A tryptophan, flanked by proline and methionine in the site's hydrophobic lining, is the most distinctive residue on this face of the target, a cyclic nucleotide-binding domain-containing protein from Bdellovibrionales. Against it sits a helical minibinder of 90 residues. Every structure and every effect on binding described here comes from computation, not from measurement.

Target sequence: MGSITKESFKAGEFIFFEGDIESHFYIIESGEVLIFTKDAQGGKMEIARFKSGGTFGEFSLLDTGTRSASAQAITDTKAMKISGEGYELMLADLPLWASSMLRSFSLRLKNMNTTLKEIKTNLKK

Starting binder: NLEEKEKEMIEDLYIILIILMLFNFLYKRGLIKSKKEAEKIKKNIEKLQEKIEKYKKLAKIFGLSEEIELIEKFIEEQKKRYDNLIKKLQ

In silico complex, binder last:
């Protein structure tokens, strides 16, 4: 019951902010979500946009439950919310190769996003 | 450029794995109770199969061919699971 719930967000609504301590993630059913971070001047730096079938918020499950980026609904959005407990149960049901691959890709994407943030910040100097 | 293409591919592969994790969980826990839901999931699995196919060449360049093969096998397993589930459901 608490593992998977449905949520709706209105266009423009902030879903979560970088630095928030949360352990759930989302799978988009409909709508569009912007993933962004702050540059050194506090400006918005777009990382990605996701539409139906996309996921977001899963990177916080990797380490500390801390959001590595902010998420904002660009249009009216419906999404499935997966709790941190639900994620752990789902991960435990996977064969080891699949859970290992998820972890590897998560780390790679997190590093790629950090590198992009550093490059954009340096270009503004 | 190649870095952007690599990132896009890894994002898509990661999303595919997350969706397959969900379908694996739903199947193993018996949480899909209607034929319509099972058919929706099967159509999604077919879309995942199409998506993974488009990355075969790029994955080879980045040394991810074994990963692609493992994911393809898992997609095929899920496809068989949901085909059987559709036959059982009303």
């Amino acid at each position: 019951m608490g593992s998977i719930t449905k949520e709706s967000f209105k266009a423009g609504e902030f879903i979560f902010f970088e630095g928030d301590i949360e352990s759930h993630f989302y799978i988009i059913e409909s709508g569009e979500v912007l993933i962004f971070t702050k540059d050194a001047q506090g400006g918005k730096m777009e990382i990605a946009r996701f539409k139906s079938g996309g996921t977001f918020g899963e990177f916080s499950l990797l380490d500390t439950g801390t959001r590595s980026a902010s998420a904002q609904a660009i249009t009216d959005t419906k999404a499935m919310k997966i709790s941190g407990e639900g994620y752990e149960l789902m991960l435990a049901d996977l064969p080891l190769w699949a859970s290992s691959m998820l972890r590897s890709f998560s780390l790679r994407l997190k590093n790629m996003n950090t590198t992009l943030k550093e490059i954009k910040t340096n270009l503004k100097k | 450029n190649l870095e952007e293409k690599e990132k896009e591919m890894i994002e898509d592969l990661y999303i595919i794995l997350i969706i397959l994790m969900l379908f694996n969980f739903l199947y193993k826990r018996g949480l899909i109770k209607s034929k319509k839901e099972a058919e929706k999931i099967k159509k999604n699995i077919e879309k995942l199969q199409e998506k993974i196919e488009k990355y075969k060449k790029l994955a080879k360049i980045f040394g991810l061919s074994e990963e692609i093969e493992l994911i393809e096998k898992f997609i095929e397993e899920q496809k068989k699971r949901y085909d059987n589930l559709i036959k059982k459901l009303q």

All swaps are in the binder. Each mutant is made from, and compared with, the incumbent, meaning the best design so far.

## Mutant 1: position 6

Binder Glu6, on the first helix, forms a salt bridge with target Arg108 and rests against Met112. Should Glu6→Met be avoided?

Not necessarily; the prediction is neutral. Methionine keeps the Met112 contact but gives up the salt bridge, which suggests that this charge pair is dispensable. The starting design remains the incumbent.

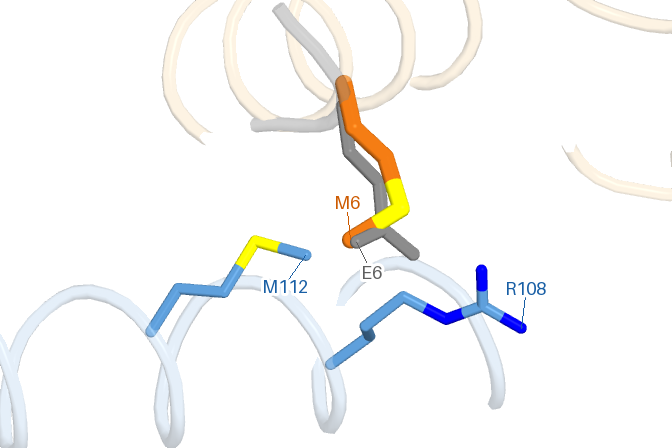
Glu6→Met beside target Arg108 and Met112, with the old side chain gray, the new one orange and target residues blue. Each close-up shows one of several predicted models, with close polar atoms joined by dashes; the description keeps to bonds found in a majority of the models.

## Mutant 2: positions 14 and 15

On the first helix, Tyr14 lies against target Glu58, Leu102, Phe105, Ser106 and Leu109, while Ile15 touches target Phe50. What happens to binding with Tyr14→Phe/Ile15→Pro?

Predicted binding increases, and this becomes the incumbent. Phe14 keeps the same neighbors, Pro15 meets target Gly54 and Thr55 instead, and binder Glu11 leaves target Leu109. Shedding a hydroxyl may suit the largely oily pocket, or proline may adjust the helix usefully; the two effects cannot be separated.

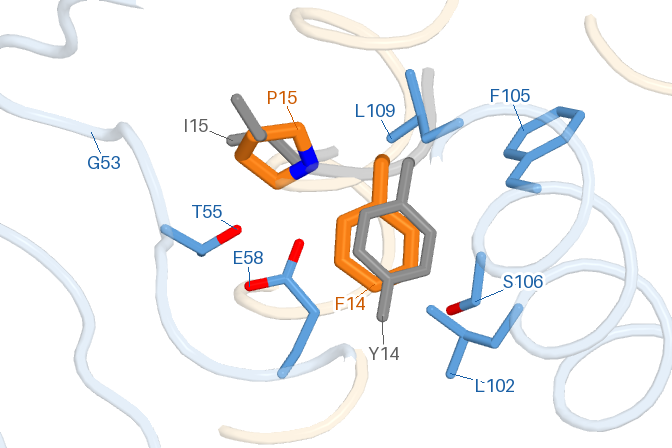
Tyr14→Phe/Ile15→Pro with target Gly53, Thr55, Glu58, Leu102, Phe105, Ser106 and Leu109.

## Mutant 3: positions 13 and 29

Binder Leu13 touches target Phe105, and binder Arg29, farther along the same helix, forms a salt bridge with target Asp93. After Leu13→Phe/Arg29→Tyr, does the binder hold the target more or less avidly?

Less avidly, the prediction says, so neither swap is kept. Phe13 finds no new partner, and Tyr29 offers Asp93 a hydrogen bond. Binder Lys28 trades its bond to the Asp93 backbone for a salt bridge. Losing arginine may be the cost, though the bulkier Phe13 could also contribute.

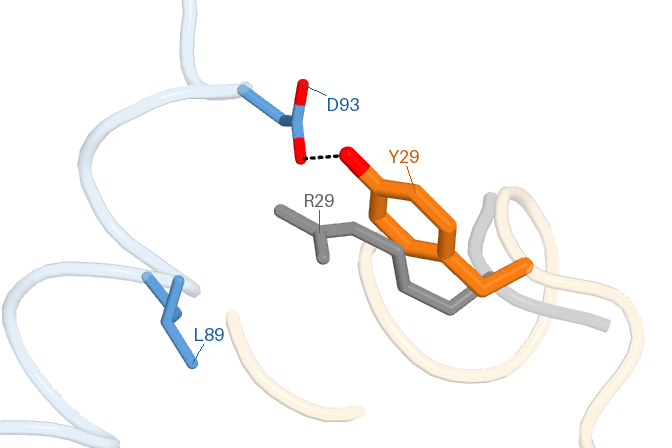
Arg29→Tyr near target Leu89 and Asp93.

## Mutant 4: positions 14, 21, 29 and 74

Binder Phe14 occupies the pocket by target Glu58 and Leu109, Met21 touches target Tyr87, Met90, Leu91 and Leu94, and Arg29 pairs with target Asp93. On the third helix, Phe74 meets target Leu94, Pro95 and Trp97. Would Phe14→Met/Met21→Asp/Arg29→Gln/Phe74→Trp make a stronger or weaker binder?

Far weaker, as modelled, and it is discarded. The binder shifts position: Met14 loses Glu58 and Leu109, Gln29 has no lasting partner, and Trp74 loses Leu94. Asp21 puts a negative charge against hydrophobic residues and close to Asp93, a plausible culprit, although no swap can be blamed alone.

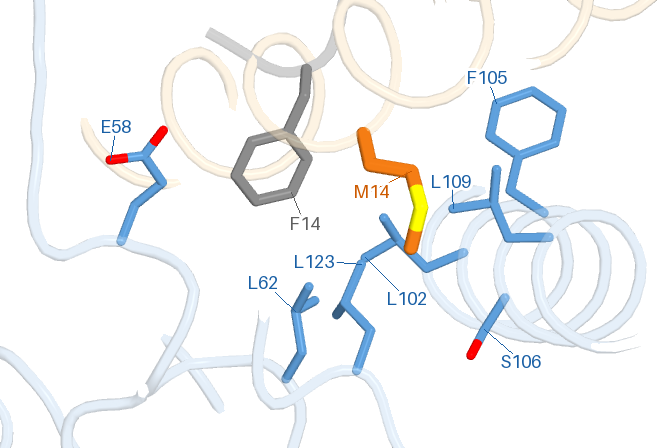
Phe14→Met with target Glu58, Leu62, Leu102, Phe105, Ser106 and Leu109.

## Mutant 5: positions 15 and 29

Binder Pro15 sits against target Gly54 and Thr55, and Arg29 has its salt bridge to target Asp93. Does Pro15→Leu/Arg29→Asn make the binder stick better?

No, computed binding gets worse, and the incumbent stays. Leu15 adds target Gly53 to its neighbors, while Asn29 only hydrogen-bonds to Asp93. Each replacement of Arg29 has accompanied a decline, hinting that its charge matters, but the loss of proline could also explain this one.

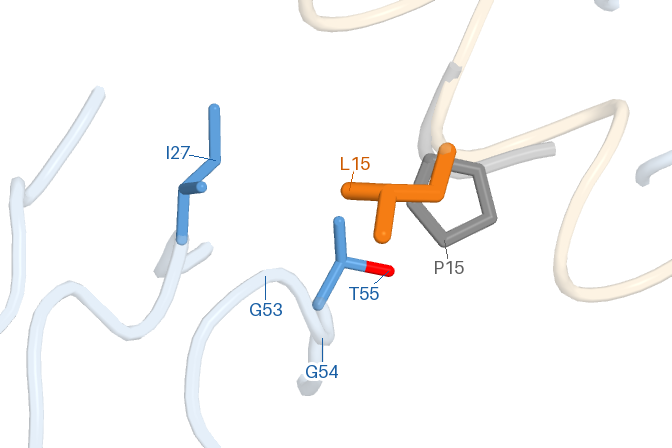
Pro15→Leu beside target Ile27, Gly53, Gly54 and Thr55.

## Mutant 6: positions 17 and 18

Midway along the first helix, Leu17 touches target Met101, Leu102 and Phe105, and Ile18 touches target Phe25, Ile27, Thr55 and Leu102. Is the effect of Leu17→Ser/Ile18→Leu on affinity positive, negative or null?

Negative, by prediction, so the pair is dropped. Ser17 retains only Leu102, while Leu18 exchanges Ile27 and Thr55 for target Glu58 and Tyr87. Serine is the likelier cause, since it is small and polar where the target presents a hydrophobic surface.

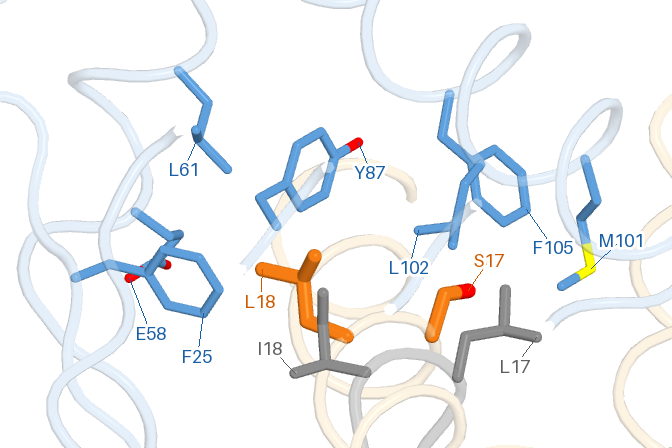
Leu17→Ser/Ile18→Leu with target Phe25, Glu58, Tyr87, Met101, Leu102 and Phe105.

## Mutant 7: position 22

Binder Leu22, on the first helix, rests against target Met80 and Met90. Should Leu22→Tyr be avoided?

No, it boosts predicted binding and gives a new incumbent. Tyr22 keeps both methionines, reaches target Ile27 and hydrogen-bonds to target Glu29. The ring probably fills the hydrophobic space better while its hydroxyl finds a polar partner at the edge. Elsewhere, binder Glu11 and Phe14 gain target Phe59, and Phe14 loses Phe105 and Ser106.

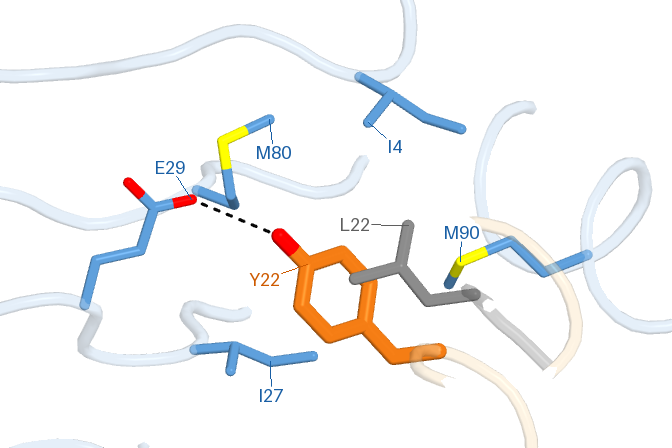
Leu22→Tyr with target Ile4, Ile27, Glu29, Met80 and Met90.

## Mutant 8: position 67

Binder Glu67, on the third helix, leans on target Met101. What happens to binding if Glu67→Asn is introduced?

Modelled binding stays put, and so does the incumbent. Asn67 still touches Met101. The glutamate has no charged partner on the target, so its charge apparently adds little.

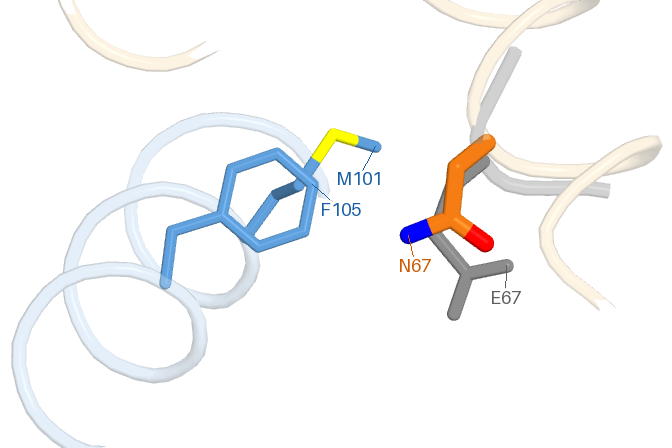
Glu67→Asn near target Met101 and Phe105.

## Mutant 9: positions 7 and 70

Binder Lys7 lies along target Met112 and Leu116 and hydrogen-bonds to Asn113. On the third helix, Leu70 touches target Trp97 and Met101. With Lys7→Thr/Leu70→Met, is binding more or less avid?

Apparently neither; the prediction looks unchanged, and the swaps are not kept. Thr7 retains only Met112, while Met70 preserves leucine's contacts. The lysine's hydrogen bond seems expendable, unless Met70 makes up for it.

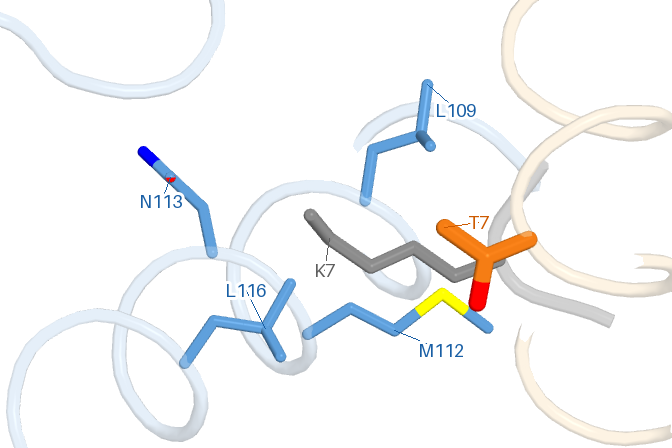
Lys7→Thr with target Leu109, Met112, Asn113 and Leu116.

## Mutant 10: position 70

Binder Leu70 again starts against target Trp97 and Met101. Does Leu70→Met alone give a stronger or weaker binder?

Neither; it is predicted to be comparable, and leucine stays. Methionine, flexible and of similar size, touches the same residues. With no gain here to mask a loss, the preceding swap at Lys7 is probably neutral too.

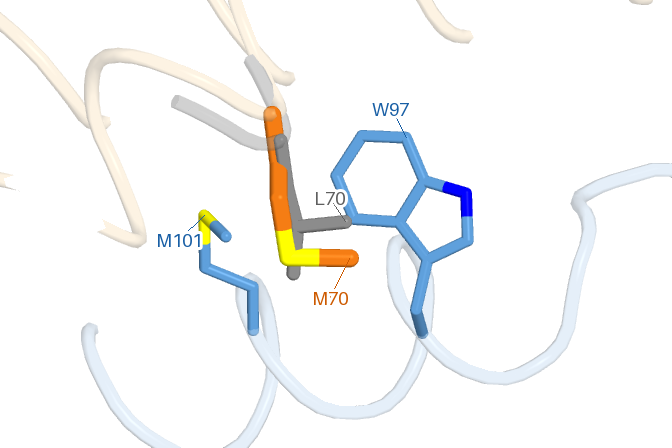
Leu70→Met against target Trp97 and Met101.

## Mutant 11: positions 18 and 70

In the incumbent, Ile18 nestles among target Phe25, Tyr87 and Leu102, and Leu70 meets target Trp97 and Met101. Does Ile18→Thr/Leu70→Phe improve the binder's grip?

No, the expected grip is far worse, and the mutant is set aside. Thr18 keeps only the target's Phe25, while Phe70 has the same neighbors as leucine. A smaller, polar residue probably leaves the pocket at 18 underfilled, though the ring at 70 may share the blame.

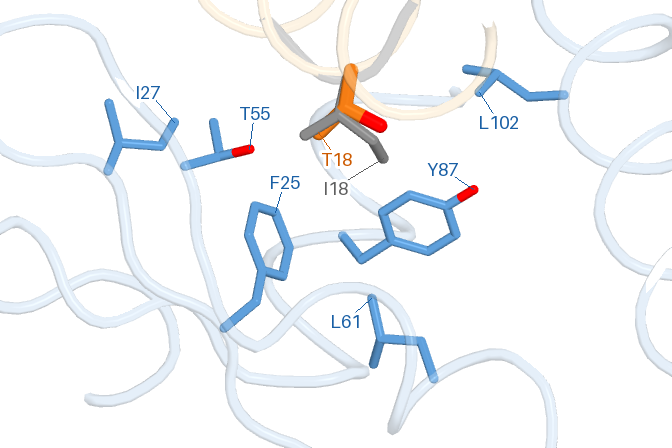
Ile18→Thr with target Phe25, Ile27, Thr55, Leu61, Tyr87 and Leu102.

## Mutant 12: position 67

Binder Glu67 still touches target Met101. Is the effect of Glu67→Asp on affinity positive, negative or null?

Null, as computed, leaving the incumbent in place. The shorter Asp67 also reaches Met101. Together with the asparagine result, this suggests that neither length nor charge is critical here.

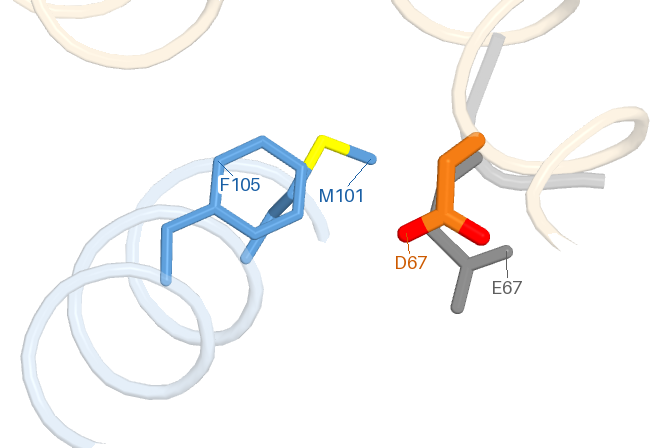
Glu67→Asp near target Met101 and Phe105.

## Mutant 13: positions 10 and 15

Binder Ile10, on the first helix, touches target Phe105, Arg108, Leu109 and Met112, and Pro15 now contacts target Phe59. Should Ile10→Trp/Pro15→Asn be avoided?

Yes, predicted binding drops, so neither is retained. Trp10 gains no partner for its bulk, Asn15 moves to a hydrogen bond with target Thr55, and binder Ile18 loses target Tyr87. Crowding at 10 or the loss of proline could be responsible; the contacts do not settle it.

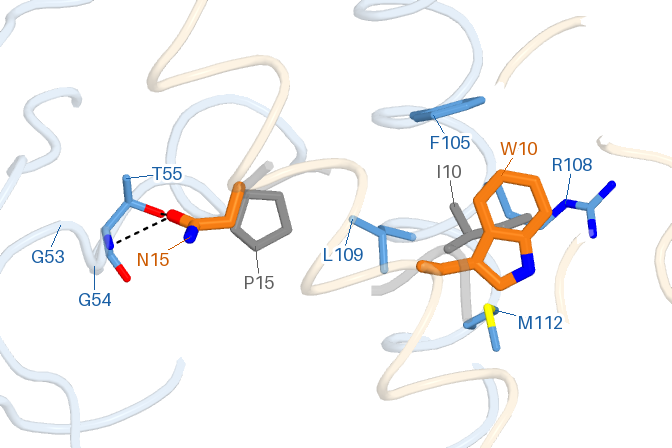
Ile10→Trp/Pro15→Asn with target Gly53, Gly54, Thr55, Phe105, Arg108, Leu109 and Met112.

## Mutant 14: positions 3 and 70

Binder Glu3, near the start of the chain, only grazes target Thr115 and Ile119, while Leu70 rests on target Trp97 and Met101. What does Glu3→Asp/Leu70→Phe do to binding?

Binding decreases in the prediction, and the incumbent stands. Asp3 makes no persistent contact, and Phe70 keeps the existing ones. Since Glu3 contributes so little contact, the rigid ring at 70 is the likelier cause. The steeper fall in mutant 11 then suggests that Thr18 carries its own penalty.

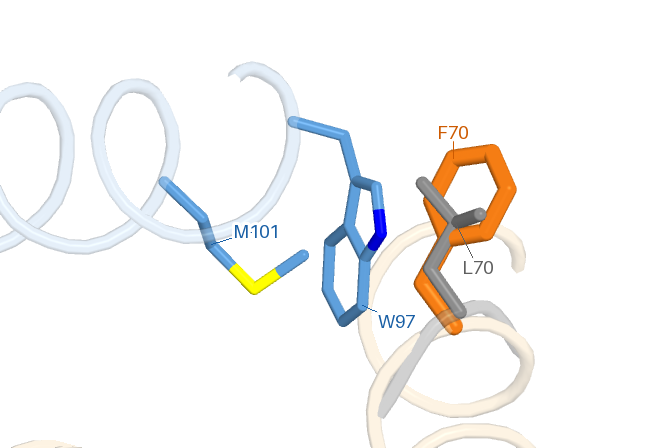
Leu70→Phe against target Trp97 and Met101.

## Mutant 15: position 25

The binder's Phe25, on the first helix, touches target Ile4 and Met90. After Phe25→Leu, does the binder engage the target more or less avidly?

Much less avidly, the model indicates, so phenylalanine stays. Leu25 keeps Met90 but falls short of Ile4. Binder Pro15, Leu17 and Ile18 also lose target Phe59, Phe105 and Tyr87, respectively. The ring appears to help seat the whole helix, which hydrophobicity alone does not achieve.

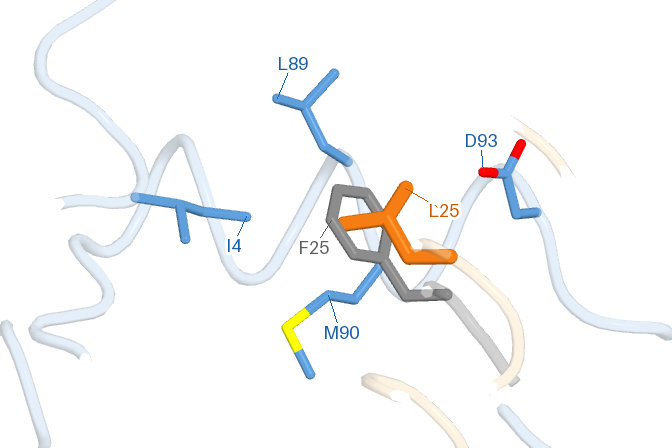
Binder Phe25→Leu with target Ile4, Leu89, Met90 and Asp93.

## Mutant 16: positions 18, 21, 23 and 40

Binder Ile18 touches target Phe25, Tyr87 and Leu102, and Met21 touches target Tyr87, Met90, Leu91 and Leu94. Binder Phe23 has no regular partner, and Lys40, on the second helix, skims target Glu29 and Ser52. Would you call Ile18→Leu/Met21→Ala/Phe23→Tyr/Lys40→Gln a stronger or weaker binder?

Stronger, by prediction, and it becomes the incumbent. Leu18 trades Leu102 for target Glu58, Ala21 keeps only Leu94, Tyr23 brushes target Gly53, and Gln40 settles on Ser52. The gain comes even though binder Glu37 approaches the like-charged target Glu29.

A smaller residue at 21 may let the helix sit more comfortably, but the contacts give no clear explanation and no swap can claim the credit. Leucine is evidently tolerable at 18 here, which supports suspecting Ser17 in mutant 6.

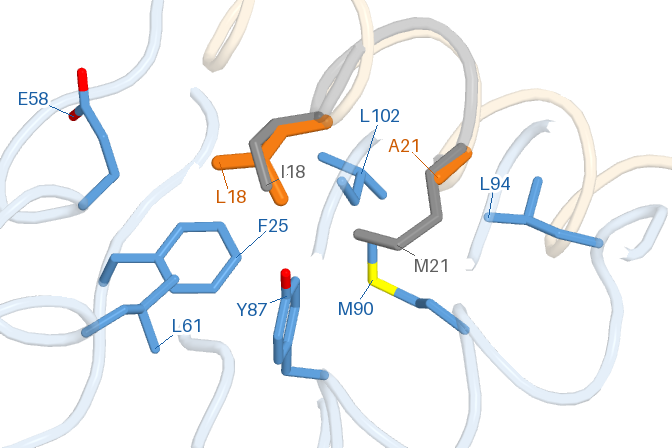
Ile18→Leu/Met21→Ala with target Phe25, Glu58, Leu61, Tyr87, Met90, Leu94 and Leu102.

## What the target wants

The best design overall is mutant 16, which carries Tyr14→Phe/Ile15→Pro/Ile18→Leu/Met21→Ala/Leu22→Tyr/Phe23→Tyr/Lys40→Gln. Its modelled interface is confident, and it is predicted to bind far better than the starting design.

Final binder: NLEEKEKEMIEDLFPILLILAYYNFLYKRGLIKSKKEAEQIKKNIEKLQEKIEKYKKLAKIFGLSEEIELIEKFIEEQKKRYDNLIKKLQ

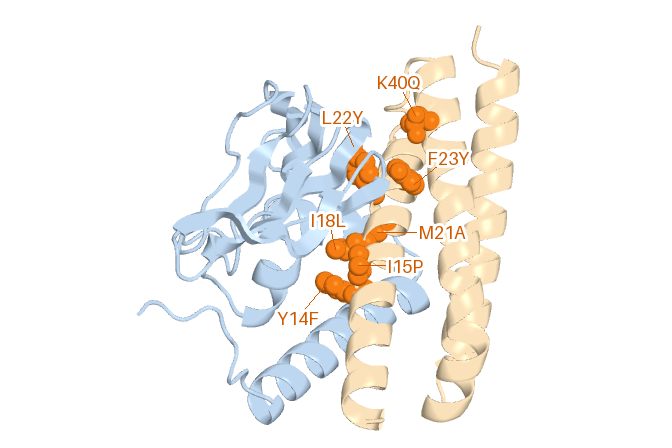
The whole final complex, with the target pale blue, the binder pale orange and side chains that differ from the start as orange spheres.

The predictions favor a hydrophobic face on the binder's first helix, with aromatic rings in specific places. The clearest evidence, from single swaps, supports Tyr22 reaching target Ile27 and Glu29, and binder Phe25 spanning target Ile4 and Met90.

Combined swaps give softer support to Phe14 in the pocket by target Leu102 and Leu109, proline at 15, leucine at 17, and leucine or isoleucine at 18. They also favor keeping Arg29 opposite target Asp93. Position 21 can be as small as alanine.

On the third helix, the predictions favor leucine or methionine at 70 against target Trp97, with Phe74 left beside it. Binder positions 6, 7 and 67 tolerate the changes tried.

The modelled results argue most firmly against shrinking binder Phe25 to leucine. They also caution against small polar residues at 17 or 18, a negative charge at 21, and larger rings at 10, 13 or 70 that add bulk without reaching new partners.